Mutational analysis of a nanobody against an anti-sigma factor antagonist

The target is the anti-sigma factor antagonist of a Leptospiraceae bacterium.

Target sequence: MKDEDLDFTTEERARHKVVKLKGKLILHNVEQFRKEFFELLDQDAKAVLFDLEDLKFVDSSGIGLLIQLQRKMAAAGRDIVLMNLNDHVRQLFQVSGLDRVFKITTEDDLPE

Starting nanobody, numbered sequentially rather than by an antibody scheme: QVQLVETGGGLVQPGGSLRLSCAASGFTSDVILIGWARQVPGKGLEWVSYILVDGLSFYQDSVKGRFTISRDNAKSTVYLQMNSLKPEDTAVYYCATLKQRYYNPEPTISWGQGTQVTVSS

Predicted starting complex, target first:
């Protein structure tokens, strides 16, 4: 991905794909990320795991993107799981009620 | 600071309708969402509906299909159209914003003063 504020990497695992986000998920990069996410999404992964350890900031557009991705994946019978939220992003999800919308887990508890 | 002023509450019979309005000065770039929460007697606060800056709307399951949130950016106003009201909808309704600043990303909520909605025969 070519953006000054967001980078992401992928790792294939046996039953899921890990997408690690680094930087900021914000208005000027959400559409490019959405396109690249769906280009890398294949038919074999039952779950996509977002590793947010290095995600330092997310704005309203970034939140909206994550909700749209979750809705689209759920409609296809597939999961989005979030992990490693930093304290600020975790608090944002708690106060907005998004912790009830997304599965949030640790790597040891990943569904198979 | 965002100033939030609610209007439109009142007493209504079951099955009736109300429209809540929230005048919100200052839709700044650090606003994540704006919407409505309610305090049901004997329960905690819960989000009812909100709009993200990009226009995507959230609704609590108990109000889907009955309530509609909208906004008029020119008037800096958010509306909650509440139809098919039930006694369970009786609550103080608060307009609220969730804000987050890039350099200090601790999220904060600003609340209005609240408007009472009472659904009773």
């Amino acid at each position: 991905m070519k953006d000054e504020d967001l980078d992401f990497t992928t790792e294939e695992r046996a039953r899921h794909k890990v997408v690690k986000l680094k930087g900021k998920l914000i208005l000027h990069n959400v559409e490019q990320f959405r396109k690249e996410f769906f280009e890398l999404l294949d038919q074999d992964a039952k779950a996509v795991l977002f590793d947010l350890e290095d995600l330092k900031f997310v704005d309203s557009s970034g939140i909206g993107l994550l909700i749209q991705l979750q809705r689209k994946m759920a409609a296809a019978g597939r999961d989005i799981v979030l992990m490693n939220l930093n304290d600020h992003v975790r608090q944002l999800f708690q106060v907005s009620g998004l912790d009830r919308v997304f599965k949030i887990t640790t790597e040891d508890d990943l569904p198979e | 600071q965002v100033q939030l002023v609610e209007t439109g509450g009142g007493l209504v019979q079951p099955g009736g309708s109300l429209r809540l309005s929230c005048a919100a000065s200052g839709f700044t770039s650090d606003v994540i969402l704006i919407g409505w929460a309610r305090q049901v007697p004997g329960k905690g606060l819960e989000w009812v509906s909100y709009i993200l800056v990009d226009g995507l709307s959230f609704y609590q399951d108990s109000v889907k299909g009955r309530f509609t949130i909208s906004r008029d950016n020119a008037k800096s106003t958010v509306y909650l159209q509440m139809n098919s009201l039930k006694p369970e909808d009786t609550a103080v309704y608060y307009c609220a914003t969730l804000k987050q600043r890039y350099y200090n990303p601790e999220p904060t909520i600003s609340w209005g003063q609240g408007t009472q909605v009472t659904v009773s025969s």

All structures and outcomes described here are model predictions, and none is an experimental result.

Mutant 1 changes binder leucine 33 to glycine, removing a CDR1 side chain that grazes target Ser96. Its predicted interface is worse than that of the reference, the best design so far, which remains the starting nanobody. No reliable pose emerges, but glycine may leave a cavity or make the loop too flexible.

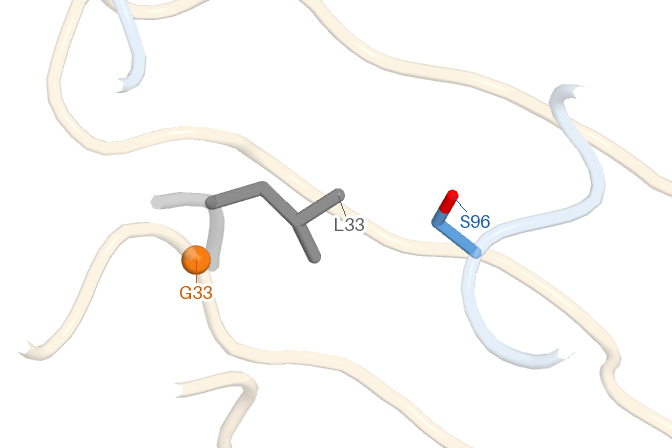
Leucine 33 to glycine beside target Ser96, with the old side chain in gray, the new residue in orange and the target in blue. Dashes in these pictures mark polar contacts in a single prediction; a bond that most other predictions lack is treated as absent in the text.

Mutant 2 combines tyrosine 50 to arginine in CDR2 with tyrosine 102 to tryptophan in CDR3. Binder Tyr50 hydrogen-bonds to the backbone of target Ser96, and binder Tyr102 rests against target Lys24 and Phe57. The modelled grip is about as tight as before, so the reference stands. The new contacts are uncertain, although arginine can still donate a hydrogen bond and tryptophan is still aromatic.

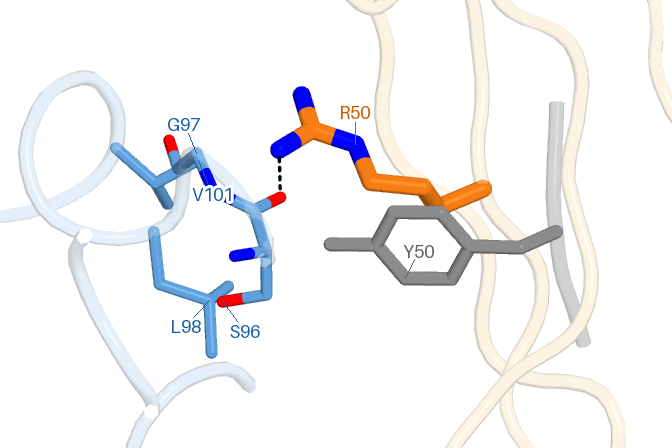
Tyrosine 50 to arginine near target Ser96, Gly97, Leu98 and Val101.

Mutant 3 changes lysine 99 to arginine and proline 107 to glutamine, both in CDR3. The lysine has no lasting contact, whereas the proline sits against target Gln91, Leu92 and Val95. With this pair, the target is expected to be held more weakly, and neither is kept. The pose is unresolved; a polar amide may suit this largely hydrophobic helical patch poorly, but its effect is not isolated.

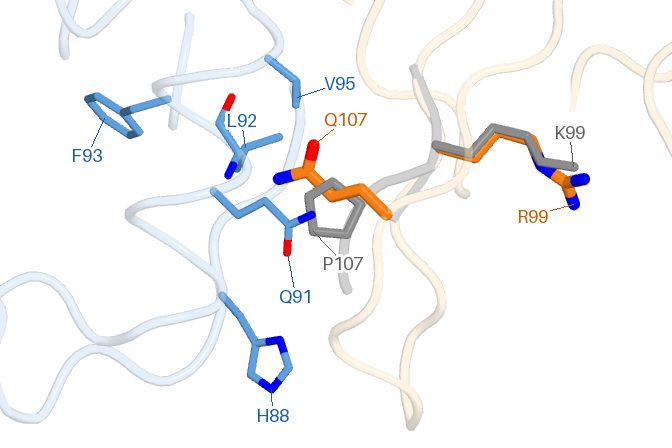
Proline 107 to glutamine and lysine 99 to arginine, overlaid on the reference pose near target Gln91, Leu92 and Val95.

Mutant 4 changes binder leucine 98 to phenylalanine, where CDR3 meets target Leu92, Val95 and Ser96. The computed interface is worse than the reference's, and leucine stays. The mutant cannot be placed with confidence, but the ring is plausibly too large for this space.

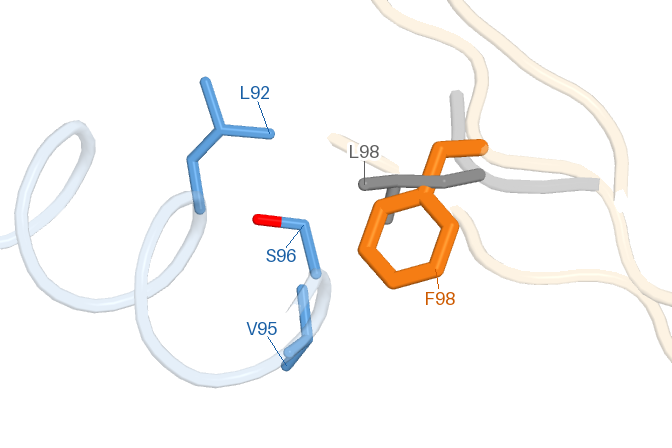
Leucine 98 to phenylalanine, overlaid on the reference pose with target Leu92, Val95 and Ser96.

Mutant 5 changes glutamine 100 to glutamate, at a CDR3 position touching target Phe57 and Leu92. The predicted grip is looser, and the mutation is dropped. No dependable structure is available. As the two side chains are nearly the same shape, the likely cost is a charge beside hydrophobic residues or the loss of a hydrogen-bond donor.

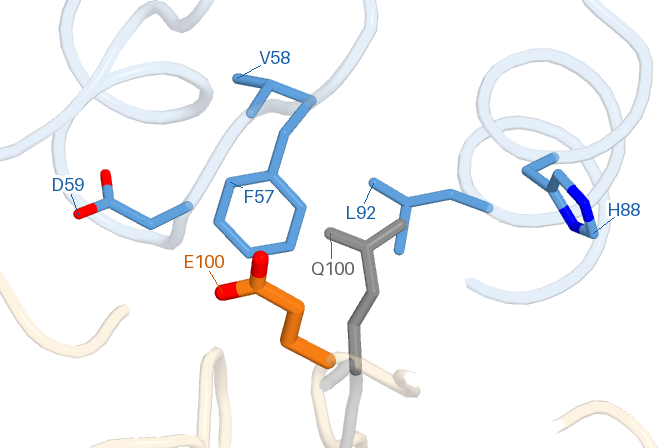
Glutamine 100 to glutamate, overlaid on the reference pose near target Phe57, Val58, Asp59 and Leu92.

Mutant 6 changes proline 107 to leucine, opposite target Gln91, Leu92 and Val95. The target is expected to be held more weakly, so proline stays. The binding geometry is uncertain, but hydrophobicity alone seems insufficient here: leucine may give up proline's rigidity without fitting well enough to compensate.

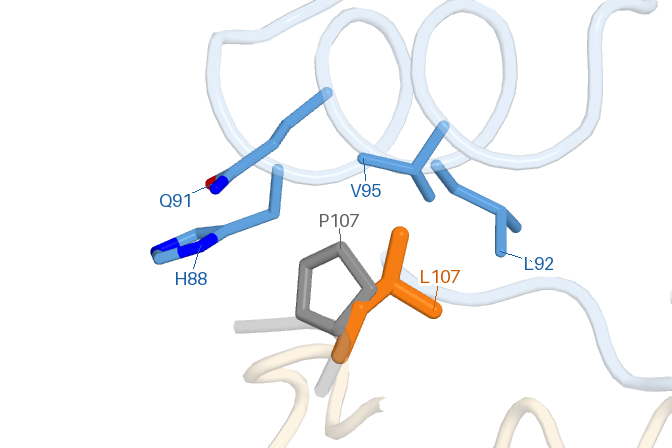
Proline 107 to leucine, overlaid on the reference pose with target His88, Gln91, Leu92 and Val95.

Mutant 7 changes aspartate 54 to glutamate and glycine 55 to valine in CDR2. The aspartate lightly touches target Ser60, Ser61 and Gly64, and the glycine has no consistent partner. The predicted interface is better, and this mutant becomes the reference.

The nanobody shifts, leaving its Glu54 without a steady contact while its Val55 brushes target Gly64, Ile67 and Arg71. The backbone of binder Ser29 gains hydrogen bonds with target Ser60, and binder Ile32 replaces binder Leu52 against target Ile63. Binder Trp47 loses its hydrogen bond to the target Val95 backbone. The gain may come from this reseating and cannot be assigned to either mutation alone.

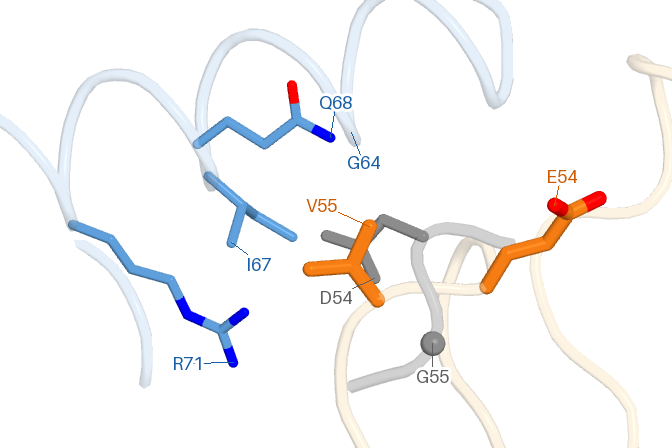
Glycine 55 to valine and aspartate 54 to glutamate near target Gly64, Ile67, Gln68 and Arg71, with the old binder overlaid on the new pose.

Mutant 8 changes leucine 98 to isoleucine, tyrosine 102 to glutamate and proline 105 to tyrosine. On the target, the leucine contacts Val95 and Ser96, the tyrosine Lys24 and Phe57, and the proline His88. The modelled grip is far looser, and the set is discarded. Without a reliable pose the cause is unclear, though CDR3 may suffer from losing both an aromatic contact and a stiffening proline.

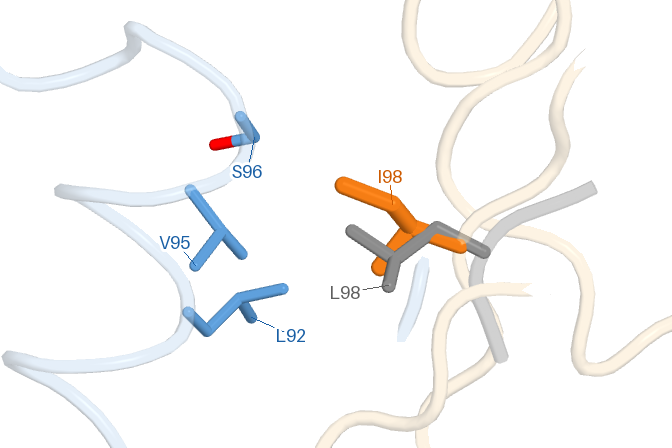
Leucine 98 to isoleucine beside target Leu92, Val95 and Ser96.

Mutant 9 changes lysine 99 to phenylalanine, at a CDR3 position with no sustained target contact. The target is predicted to be held more tightly, and the mutation joins the reference. The ring has no steady contact either, but binder Gln100 leaves target Leu92 and hydrogen-bonds to the target Val58 backbone, while binder Pro105 reaches target Phe57. The benefit is probably indirect, through the shape of the loop.

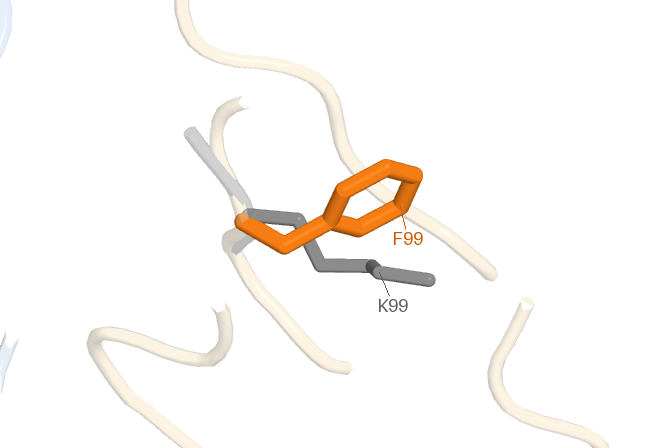
Lysine 99 to phenylalanine, with no target residue near enough to draw.

Mutant 10 changes proline 107 to phenylalanine, the proline now lying against target Gln91 and Leu92. The computed interface is better, and this mutation is also carried forward. The ring keeps both contacts and adds target Val95, while binder Asp30 takes over from binder Ser29 at target Asp59 and Ser60. A broad, flat ring may cover the helix in a way leucine cannot, although leucine was tested in an earlier reference.

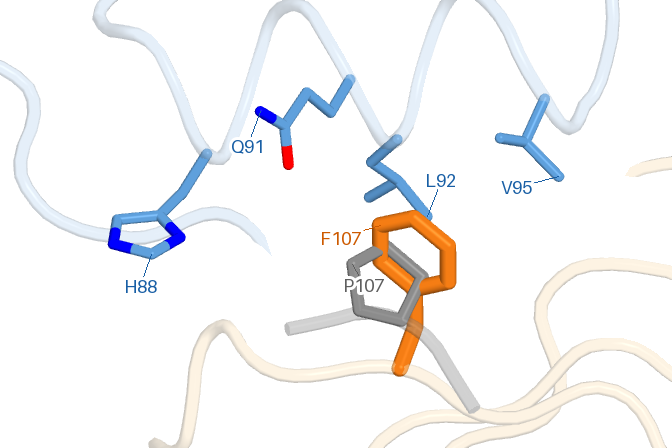
Proline 107 to phenylalanine beside target His88, Gln91, Leu92 and Val95.

Mutant 11 changes serine 29 to phenylalanine, leucine 98 to isoleucine and arginine 101 to alanine. The CDR1 serine now lacks a steady partner, while in CDR3 the leucine meets target Val95 and the arginine grazes target Phe57. The predicted grip is far looser, and the reference stands. Binder Ile98 still meets target Val95, but the other new residues make no lasting contact. Binder Val55 leaves target Ile67, and binder Gln100 loses its hydrogen bond to target Val58, suggesting a disturbance of the loops that this mutant cannot trace to one mutation.

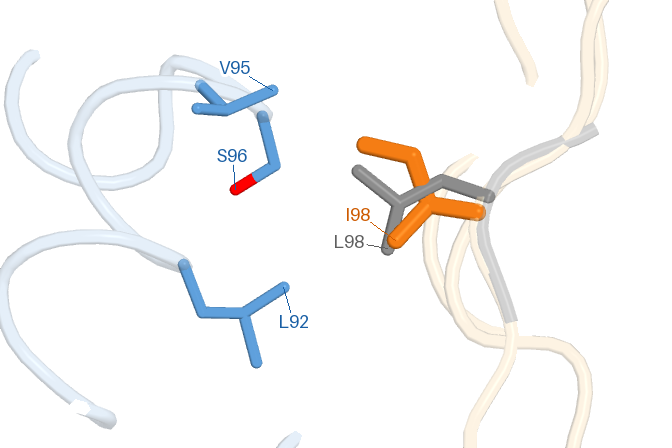
Leucine 98 to isoleucine with target Leu92, Val95 and Ser96.

Mutant 12 changes leucine 33 to threonine, tyrosine 102 to arginine and proline 105 to lysine. These residues respectively contact target Ser96, Phe57 (lightly) and His88. The target is expected to be held far more weakly, and none is adopted. The pose is undetermined, but flexible, positively charged side chains may be poor replacements for rings on this surface.

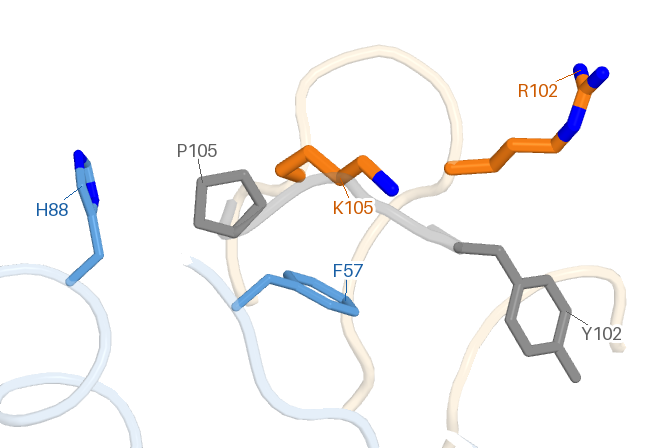
Proline 105 to lysine and tyrosine 102 to arginine, overlaid on the reference pose with target Phe57 and His88.

Mutant 13 changes glutamine 100 to tyrosine, tyrosine 102 to phenylalanine and tyrosine 103 to serine. The glutamine touches target Phe57 and bonds to the target Val58 backbone, binder Tyr102 skims the same Phe57, and binder Tyr103 lies on target Lys24 and Ile26. The modelled interface is far worse, so the reference is retained. No trustworthy pose results, but losing both the amide and the Tyr103 ring could loosen CDR3 from these target loops.

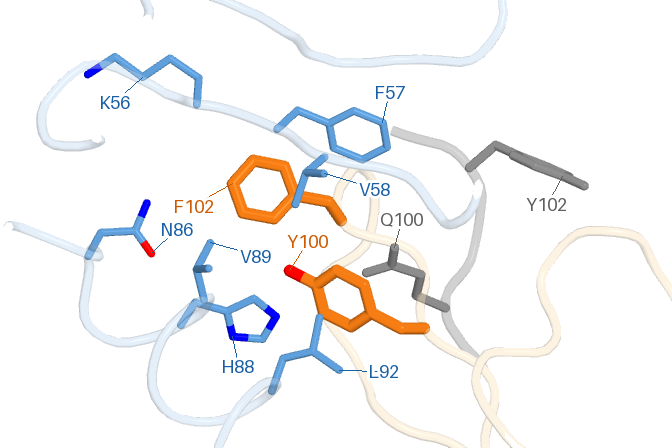
Glutamine 100 to tyrosine and tyrosine 102 to phenylalanine near target Phe57, Val58, His88 and Leu92.

Mutant 14 changes leucine 33 to phenylalanine, valine 55 to isoleucine and phenylalanine 107 to glutamine. On the target, the leucine meets Ser96, the valine touches Ile67 and bonds through its backbone to Arg71, and the phenylalanine covers Gln91, Leu92 and Val95. The computed grip is looser, and the set is dropped. Binder Phe33 keeps target Ser96, binder Ile55 meets target Gly64, Ile67 and Gln68 without the hydrogen bond, and binder Gln107 retains only target Leu92. Reduced coverage of that helix is one plausible contributor.

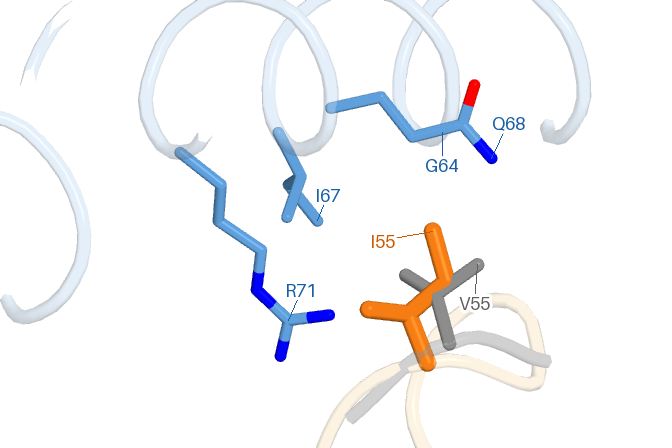
Valine 55 to isoleucine beside target Gly64, Ile67, Gln68 and Arg71.

Mutant 15 changes arginine 101 to alanine and isoleucine 109 to leucine, CDR3 residues that only brush target Phe57 and Val95, respectively. The target is predicted to be held far more weakly, and neither is kept. The alanine still brushes target Phe57, the leucine has no steady contact, and binder Val53 gains target Gly64. Such small differences do not explain the loss.

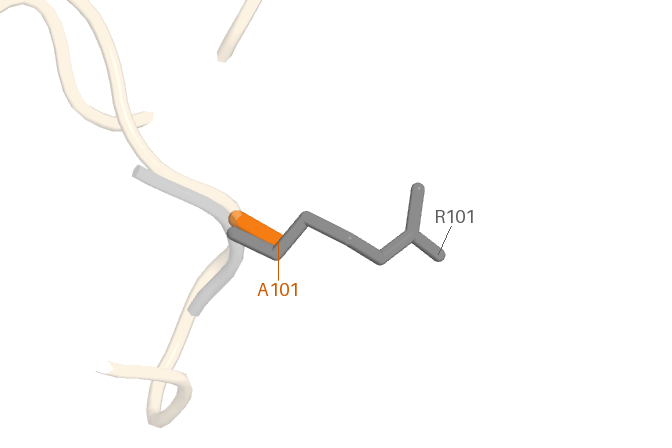
Arginine 101 to alanine, with no target residue close enough to show.

Mutant 16 changes isoleucine 32 to phenylalanine, tyrosine 102 to leucine and proline 105 to leucine. The CDR1 isoleucine bridges target Ser60 and Leu92, the tyrosine grazes target Phe57, and the proline rests on target His88. The predicted interface is far worse, leaving the reference unchanged. Binder Phe32 adds target Asp59, binder Leu102 loses contact, and binder Leu105 meets target Phe57 instead of His88. Binder Leu56 leaves target Ile67 and Val101, and binder Gln100 loses its hydrogen bond, so the altered shapes may unseat other parts of the interface.

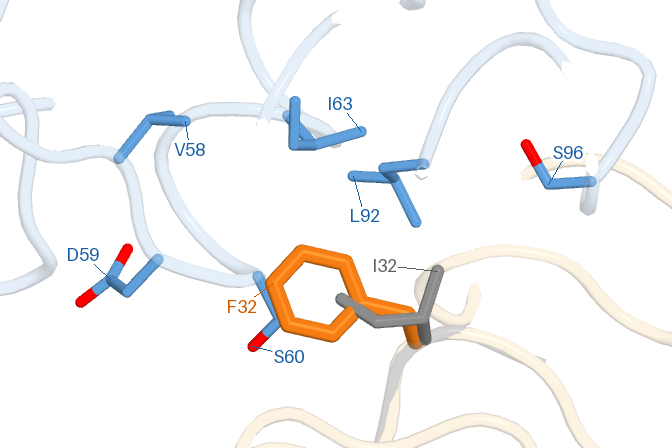
Isoleucine 32 to phenylalanine near target Asp59, Ser60, Ile63 and Leu92.

Mutant 17 changes only arginine 101 to alanine, at its glancing contact with target Phe57. The modelled grip is far looser, and arginine stays. That light contact persists, so the contacts offer no explanation; arginine may support the CDR3 conformation or supply favorable charge. This mutation alone could account for much of the loss in mutants 11 and 15.

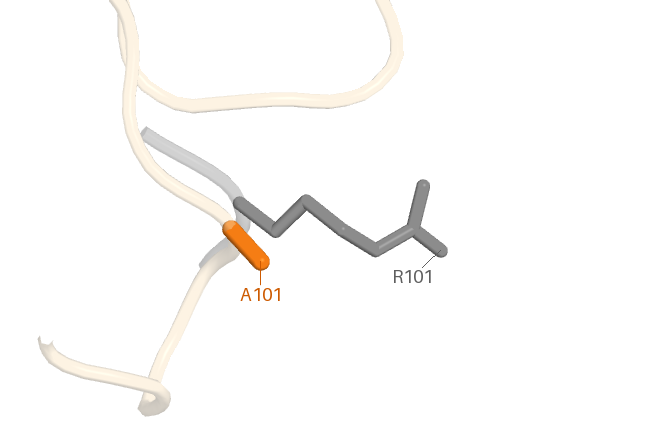
Arginine 101 to alanine, with no target residue within drawing range.

Mutant 18 changes leucine 56 to phenylalanine, where CDR2 lies against target Ile67 and Val101. The target is expected to be held more weakly, and leucine is retained. The ring keeps target Ile67 but trades Val101 for Arg71, and binder Val55 loses its hold on that Ile67. Despite contacts gained elsewhere, leucine seems to fit better between the two aliphatic target residues.

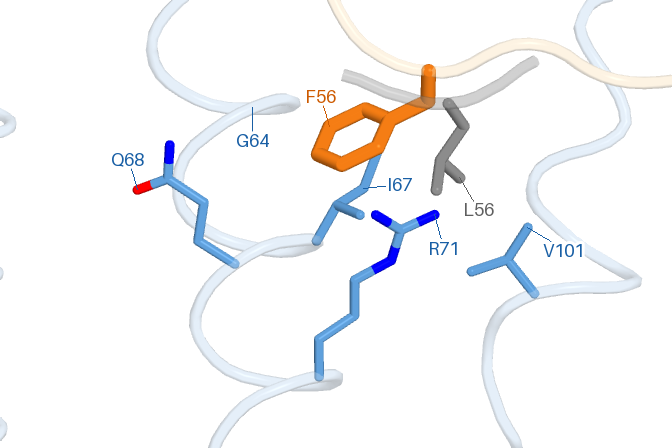
Leucine 56 to phenylalanine near target Ile67, Arg71 and Val101.

Mutant 19 changes leucine 33 to valine, serine 57 to isoleucine and leucine 98 to isoleucine. The leucines contact target Ser96 and Val95, respectively, and the CDR2 serine has no stable partner. The predicted interface is better, and all three enter the reference. Binder Val33 keeps target Ser96, binder Ile98 touches both target Val95 and Ser96, and binder Ile57 makes no steady contact. Binder Glu106 gains target His88, while binder Val55 leaves target Ile67. Beta-branched side chains may fit more snugly here, but no single mutation can be credited.

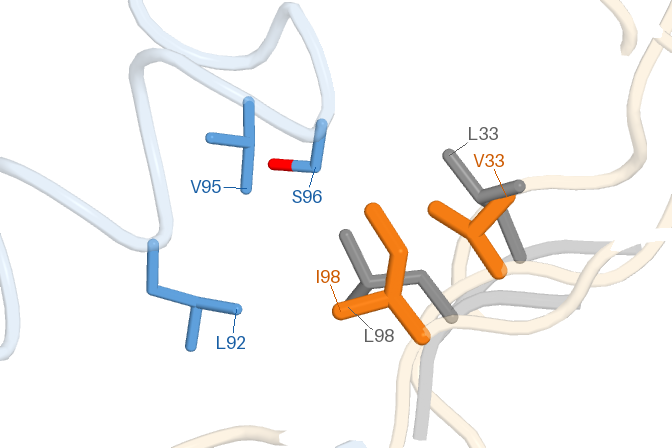
Leucine 98 to isoleucine and leucine 33 to valine beside target Leu92, Val95 and Ser96.

Mutant 19 is the best design overall and is predicted to be far better than the start, with moderate confidence in its interface. It differs from the starting nanobody at Val33, Glu54, Val55, Ile57, Ile98, Phe99 and Phe107.

Final sequence: QVQLVETGGGLVQPGGSLRLSCAASGFTSDVIVIGWARQVPGKGLEWVSYILVEVLIFYQDSVKGRFTISRDNAKSTVYLQMNSLKPEDTAVYYCATIFQRYYNPEFTISWGQGTQVTVSS

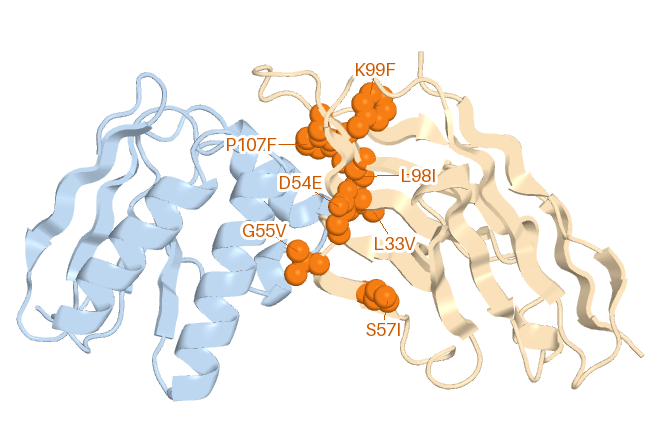
The final complex, with the target in pale blue, the binder in pale orange and side chains that differ from the start as orange spheres.

The predictions favor a binder that covers target Gln91, Leu92, Val95 and Ser96 with an aromatic ring at position 107 and medium-sized aliphatic side chains at 32, 33 and 98, with binder Tyr50 bonding to the target Ser96 backbone. They favor leucine at binder position 56, against target Ile67 and Val101. Around target Phe57 they favor keeping binder Gln100, whose neutral amide bonds to the target Val58 backbone, along with binder Tyr103 and Pro105, though those two are only varied in combination. Binder Phe99 and Arg101 matter despite little direct contact.

The predictions disfavor, in the binder, phenylalanine at 56 or 98, glycine at 33, glutamate at 100, leucine and probably glutamine at 107, and especially alanine at 101. Every mutant that replaces binder Tyr102 and Pro105 together is also predicted to be far worse.